# Nanobody substitutions against a ferredoxin subunit

The target is the ferredoxin subunit of a non-heme iron oxygenase from Chloroflexota.

Target sequence: MTFVSVASVHNVPAGSAVQVVVNGQQIGLFNCAGTIYATDNICTHAYAELHEGTIDADDCSIECPLHGARFDLATGRALSLPAIMPVQIYAVRIEGDDIQVAL

Starting nanobody, numbered sequentially along the chain: EVQLVESGGGLVQAGGSLRLSCAASGSIFSENNNRWYRQAPGKQRELVASIMIGGETGYVDSVKGRFTISRDNAENTLYLQMNSLKPEDTAVYYCWDWDYFGDPRNYWGQGTQVTVSS

In silico complex, binder last:
């Protein structure tokens, strides 16, 4: 796997999420309490963009904006129905201000 | 190991139709999320359509109403029915599979060329 630069940490402040597109793949970057997570940005239950959902800072989960399915940002596990399939996660490396994702 | 092979591409006149197929080995499509992507010359690869494990489908706006993604569980085959084709649909089309329960990596086919002439 190869780390690819995708964004600056300044573009993803705490509590925020953004979509980045790397070679056509839509990846969500989520900053939960200072830790940046990377997932597939497409919810596994329905065609929805996860970065538009709500981060819960208490357990670092992301709630899909369409049907409210929740996923653990660290593991990708589905935490609530209607989702049963996890979301794909990607390893994140920070070098200086540079956010890199392993693809 | 998962291998994906696309077919059904070709040259077609604007307004025409094509049906793309993707056959898989080493993966069971009915248990996975699947997608079609495309890459036009000089452009970044882009998502076209998705189908979820439960069968729900999604499409990018530029193809809604013209393209239909589907699966045939008996044949373990993913399809993209493309109707009312336009020159801007010209691209290499790629099959994509995420086999979470088997080998949890995403897999790409080699692609099939679709060329739409005006």
């Amino acid at each position: 796997m190869t780390f690819v630069s995708v964004a600056s940490v300044h573009n993803v402040p705490a509590g925020s999420a953004v979509q980045v597109v790397v070679n056509g793949q839509q990846i969500g970057l989520f900053n939960c309490a200072g830790t940046i997570y990377a997932t597939d940005n497409i919810c596994t239950h329905a065609y929805a963009e996860l970065h538009e959902g709500t981060i819960d800072a208490d357990d670092c989960s992301i709630e899909c904006p369409l049907h409210g399915a929740r996923f653990d940002l660290a593991t990708g596990r589905a935490l609530s129905l209607p989702a049963i399939m996890p979301v794909q996660i990607y390893a994140v490396r920070i070098e200086g201000d540079d956010i890199q994702v392993a693809l | 190991e998962v291998q994906l092979v696309e077919s059904g591409g070709g040259l077609v006149q604007a307004g025409g139709s094509l049906r793309l197929s993707c056959a898989a080995s080493g993966s069971i499509f009915s248990e996975n999320n699947n997608r079609w992507y495309r890459q036009a010359p000089g452009k970044q690869r882009e998502l076209v359509a998705s189908i979820m494990i439960g069968g729900e489908t999604g499409y990018v706006d530029s193809v809604k109403g013209r393209f239909t993604i589907s699966r045939d569980n008996a044949e373990n085959t993913l399809y993209l029915q493309m109707n009312s084709l336009k020159p801007e649909d010209t691209a290499v089309y790629y099959c994509w599979d995420w086999d979470y329960f088997g080998d949890p990596r995403n897999y790409w086919g080699q692609g099939t060329q679709v060329t739409v002439s005006s």

All structures and binding effects here come from computation, not experiment.

## Round 1: S50M, Y59F and W98Y

We begin with S50M and Y59F in CDR2 and W98Y in CDR3. Together they are predicted to bind better, and we keep all three.

Where serine only grazes target Y47, the longer, nonpolar M50 lies against both Y47 and I42. Position 59 stays at the fringe. W98 spans target M85 through Q88, whereas Y98 keeps only Q88, and binder F101 now meets M85 and P86. We cannot tell which substitution earns the gain.

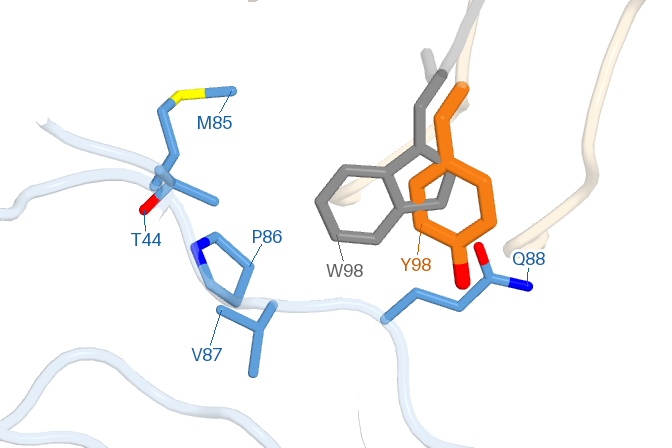
W98Y with target T44 and M85 through Q88; in the close-ups, old side chains are gray, new ones orange and target residues blue. Dashes in these pictures mark polar contacts in a single prediction; the text follows the consensus of the predictions, so the two can differ.

## Round 2: R35W

With R35W in CDR1, the modelled interface deteriorates sharply. Arginine forms a salt bridge with target D40 and rests against I42. Tryptophan brings bulk without charge, which probably explains why the model finds no convincing placement for the nanobody.

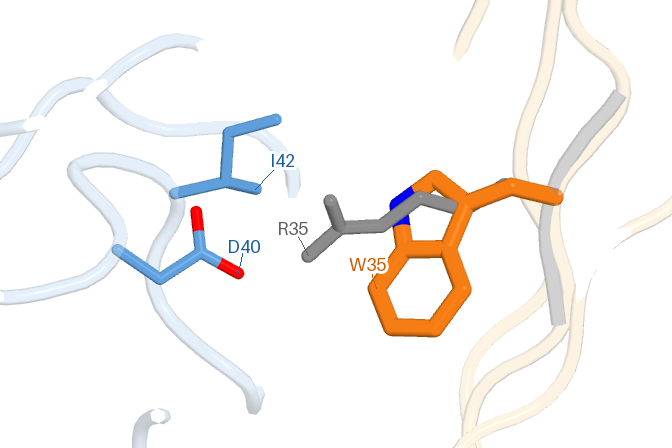
R35W overlaid on the earlier design's pose, with target D40 and I42.

## Round 3: M50S, M52I and Y100L

Next come M50S and M52I in CDR2, with Y100L in CDR3. This design is predicted to bind far worse.

In the best design so far, M50 covers target I42 and Y47, M52 lies along T44 through A46, and Y100 meets T44, M85 and P86. The variant has no reliable pose, and any of the three could be responsible.

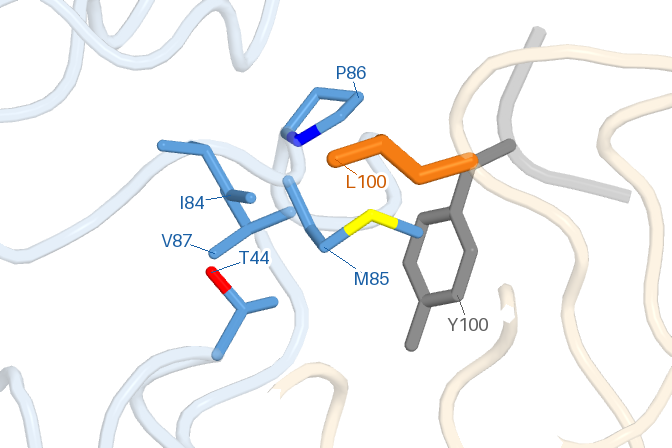
Y100L overlaid on the earlier design's pose, with target T44 and I84 through V87.

## Round 4: E31F, N33S and M52H

Combining E31F and N33S in CDR1 with M52H in CDR2 makes predicted binding much worse.

E31 only brushes target M85, but N33 hydrogen-bonds to the T44 backbone. Serine may be too short for that bond, and histidine may be too polar to replace M52. With the pose uncertain, we cannot separate these possibilities.

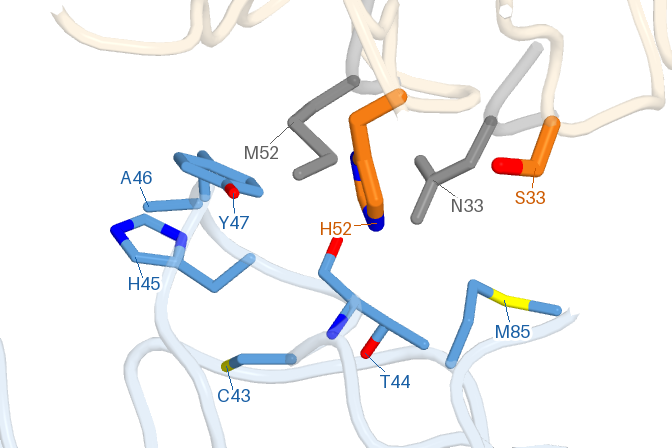
M52H and N33S with target C43 through Y47 and M85.

## Round 5: E56L

Now take E56L in CDR2, where the modelled interface deteriorates. Glutamate touches target A46, while leucine meets H45.

Elsewhere, binder N33 gains contact with target M85, and N106 hydrogen-bonds to Q25 and Q88, but F101 loses M85 and P86. That lost nonpolar contact may outweigh the gains.

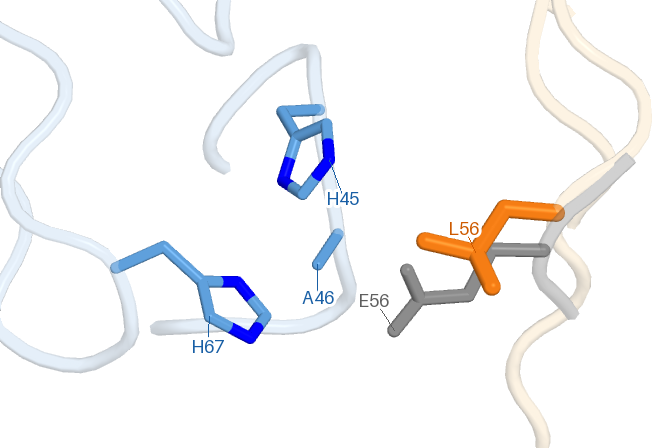
E56L with target H45, A46 and H67.

## Round 6: N33Y

N33Y, alone in CDR1, is predicted to bind far worse. Asparagine's compact amide bonds to the backbone of target T44, and with tyrosine no dependable complex emerges. The large ring probably cannot fit and still make that bond.

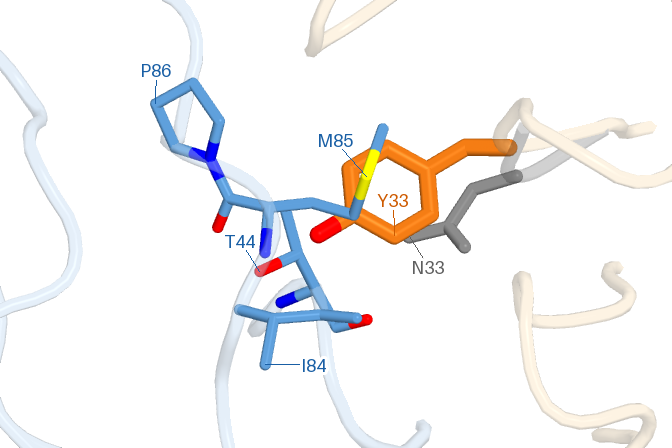
N33Y overlaid on the earlier design's pose, with target T44 and I84 through P86.

## Round 7: F59W

Enlarging the CDR2 ring with F59W worsens predicted binding. Both side chains only skim target Y47, so the contacts do not explain the loss.

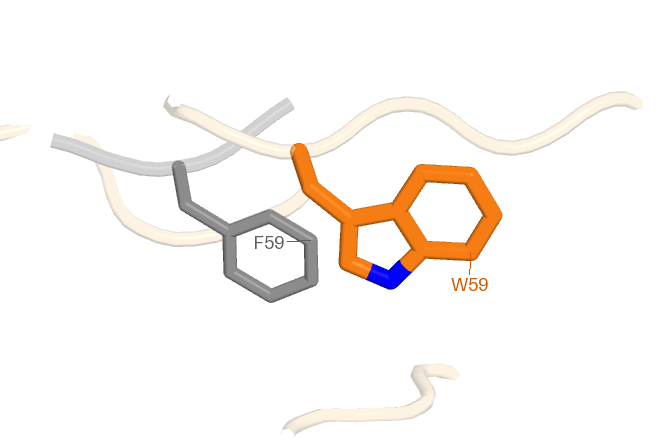
F59W, with no target residue close enough to draw.

## Round 8: E31D

E31D in CDR1 leaves the modelled interface about the same. Both acids make only glancing contact with target M85, so length seems to matter little. We keep E31.

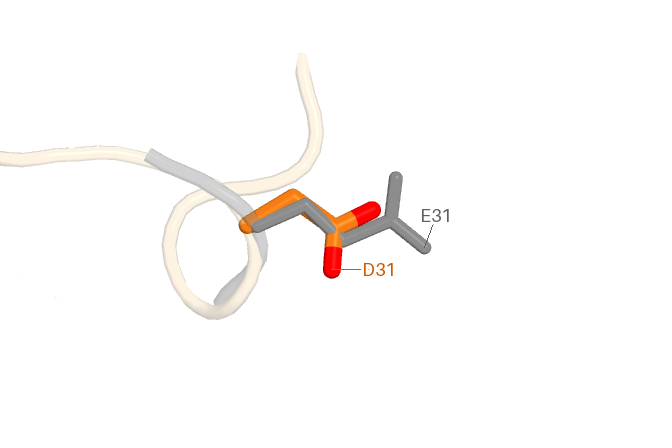
E31D, with no target residue close enough to draw.

## Round 9: E56F

Back in CDR2, E56F is predicted to bind far worse. Glutamate sits against target A46, while the phenylalanine variant cannot be placed with confidence. Together with E56L, this suggests that the position prefers a polar or charged side chain to a hydrophobic one.

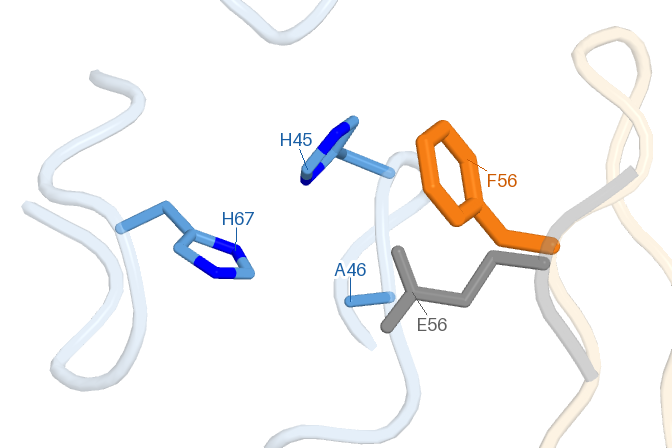
E56F with target H45, A46 and H67.

## Round 10: P104R

With P104R in CDR3, the modelled interface improves, and this becomes the best design so far.

Neither residue touches the target consistently, so contacts offer no explanation. Removing proline might free the loop, or the positive charge might suit this acidic target, but both ideas are conjecture.

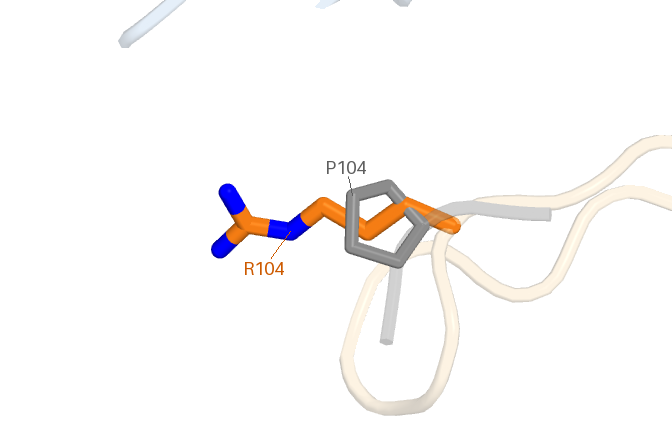
P104R, with no target residue close enough to draw.

## Round 11: M52F

M52F in CDR2 is predicted to bind better, and we carry it forward.

At this stage methionine touches target H45 and A46. Phenylalanine keeps those and adds I42, T44 and Y47, so its broad, flat ring appears to fit this loop more fully. Meanwhile, binder R104 gains a hydrogen bond to the backbone of target T75, and framework L47 loses contact with target Y47.

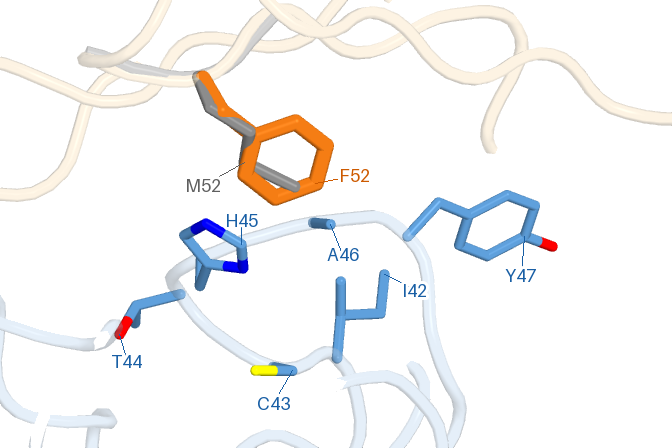
M52F with target I42 through Y47.

## Round 12: F52L

At the same CDR2 position, F52L makes the modelled interface deteriorate badly. Of the ring's contacts with the target loop, leucine retains only H45. Hydrophobicity alone is apparently not enough, and reach and shape matter too.

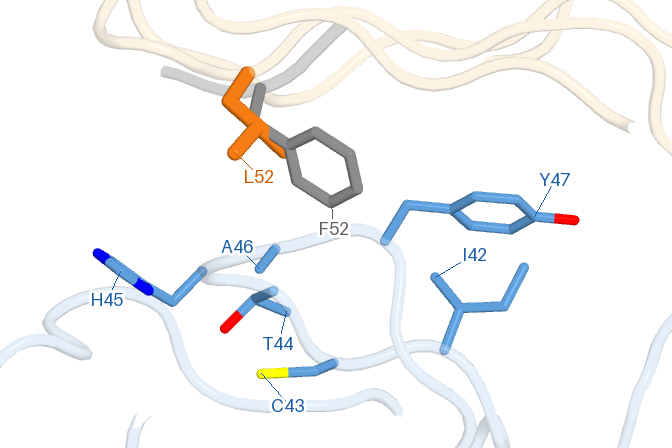
F52L with target I42 through Y47.

## Round 13: R35N, Y98G and F101W

Here R35N in CDR1 joins Y98G and F101W in CDR3, and predicted binding is much worse.

The substitutions remove the charge paired with target D40, strip the ring beside Q88, and enlarge the one against M85 and P86. No trustworthy pose results, and we cannot apportion the blame.

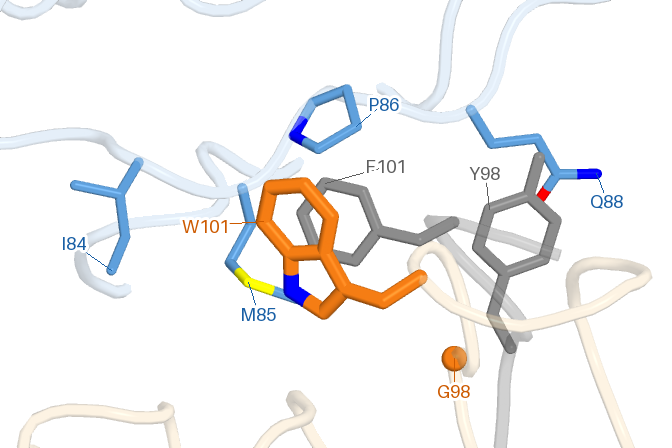
F101W and Y98G overlaid on the earlier design's pose, with target I84 through P86 and Q88.

## Round 14: F52I

F52I in CDR2 is predicted to bind far worse. Like leucine, isoleucine holds on to target H45 alone, although binder L47 regains target Y47. A short, branched side chain seems unable to cover what the ring covers.

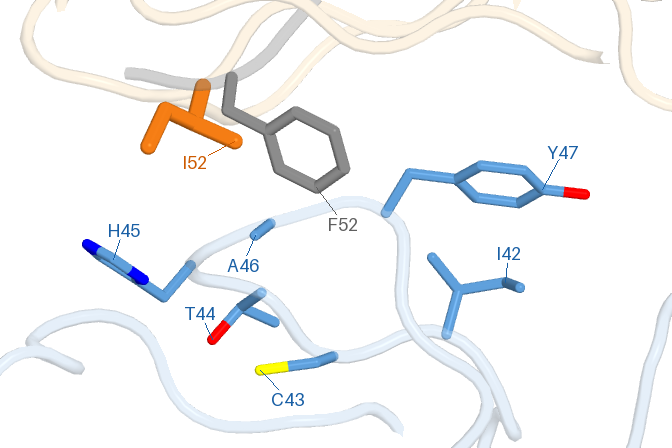
F52I with target I42 through Y47.

## Round 15: F52Y

F52Y adds just a hydroxyl to that CDR2 ring, and the modelled interface deteriorates greatly.

Tyrosine keeps target T44, H45 and A46 and hydrogen-bonds to the backbone of C43, A46 and Y47, while binder N106 gains a bond to Q25. However, the ring's nonpolar contacts with I42 and Y47 disappear. Perhaps burying the hydroxyl displaces the ring and costs more than the new bonds repay.

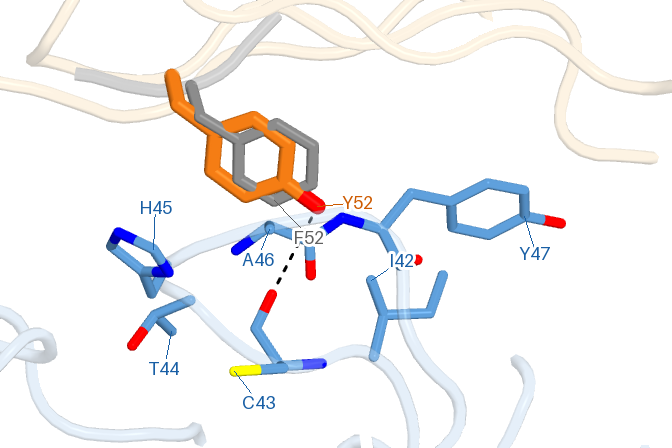
F52Y with target I42 through Y47.

## Round 16: N33Q, R35V and F52H

The combination of N33Q and R35V in CDR1 with F52H in CDR2 is predicted to bind far worse.

It lengthens the amide bonded to target T44, removes the charge facing D40, and puts a smaller, polar ring against the loop from I42 to Y47. The nanobody's placement becomes uncertain, and each substitution is a plausible cause.

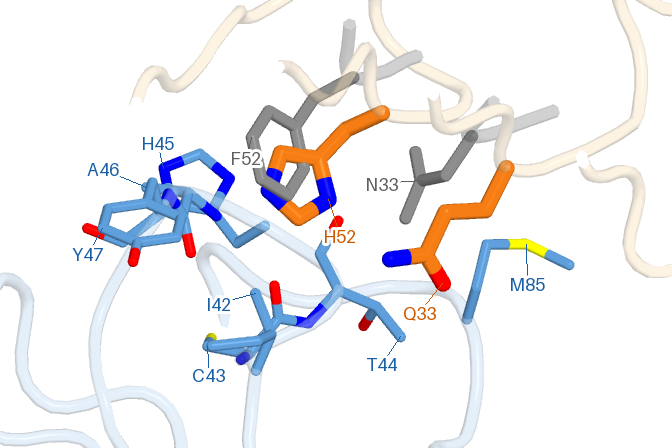
F52H and N33Q with target I42 through Y47 and M85.

## Round 17: Y100G

With Y100G in CDR3, the modelled interface improves greatly, giving a new best design so far.

Tyrosine lies against target T44, M85 and P86, whereas glycine hardly meets M85 and P86. But look at the neighbors: binder N33 and Y98 now reach M85, and Y98 hydrogen-bonds to the P86 backbone. Extra room or backbone flexibility probably lets them settle closer. The earlier leucine would offer less of either, though it was never tried alone.

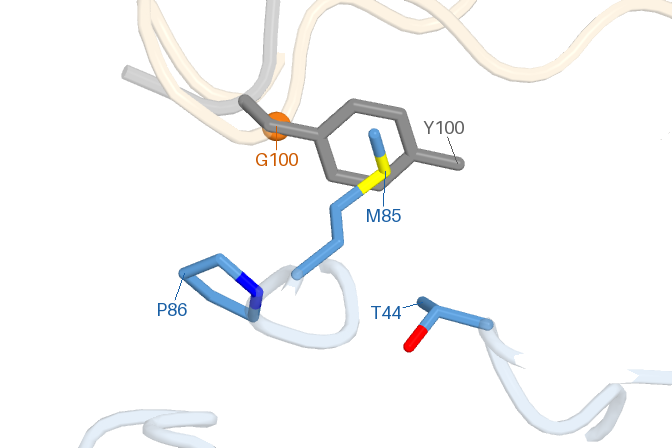
Y100G with target T44, M85 and P86.

## Round 18: W96Y

W96Y, at the base of CDR3, is predicted to bind worse. Tryptophan hydrogen-bonds to target Q25, while tyrosine loses that bond and only grazes Q88. Its hydroxyl presumably cannot take the place of the indole NH.

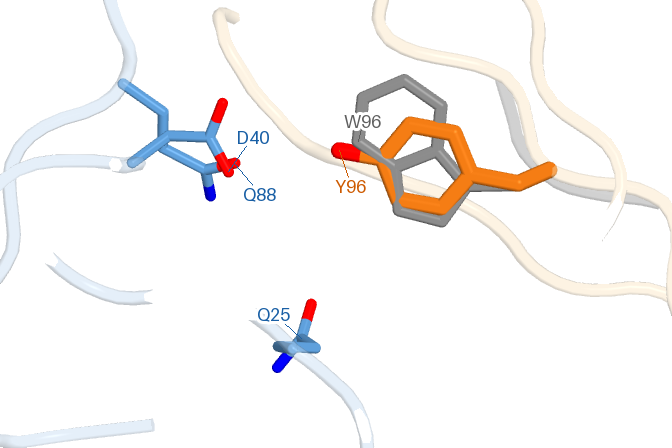
W96Y with target Q25, D40 and Q88.

## Round 19: I53W

For I53W in CDR2, predicted binding is essentially unchanged. Isoleucine rests against target M85, and tryptophan adds I84. There seems to be room for the ring but no clear benefit, so I53 stays.

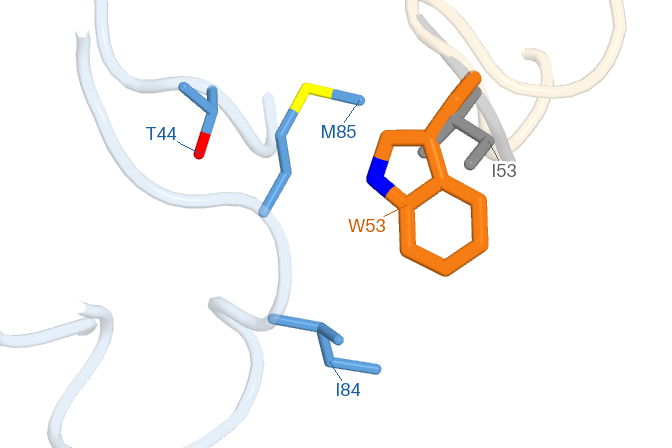
I53W with target T44, I84 and M85.

## The resulting design

The best design overall comes from round 17 and carries S50M, M52F, Y59F, W98Y, Y100G and P104R. It is predicted to bind far better than the starting nanobody, with a confidently modelled interface.

Final sequence: EVQLVESGGGLVQAGGSLRLSCAASGSIFSENNNRWYRQAPGKQRELVAMIFIGGETGFVDSVKGRFTISRDNAENTLYLQMNSLKPEDTAVYYCWDYDGFGDRRNYWGQGTQVTVSS

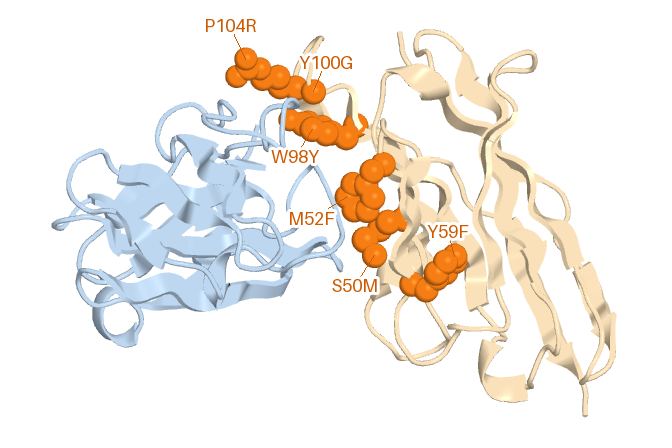
The final complex, with the target pale blue, the binder pale orange and side chains that differ from the start as orange spheres.

## What this target wants

At the target loop from I42 to Y47, the predictions favor broad nonpolar coverage. Binder F52 is the best fit among those tried, with M50 alongside. Nearby, they favor precise polar partners: R35 for target D40, and the small amide of N33 for the T44 backbone.

Along target I84 through Q88, the favored arrangement has binder I53, Y98 and F101 against M85, with glycine at 100 apparently making room. Y98 also bonds to the backbone of P86 and Q88. Around this patch, binder W96 hydrogen-bonds to target Q25, N106 to Q25 and Q88, and R104 to the T75 backbone, while W108 rests against Q25.

The predictions disfavor bulky rings at binder positions 33 and 35, leucine, isoleucine or tyrosine at 52, hydrophobic replacements for E56, tryptophan at 59 and tyrosine at 96. Above all, they favor side chains that let the whole interface fit, even when that means one residue gives up contacts of its own.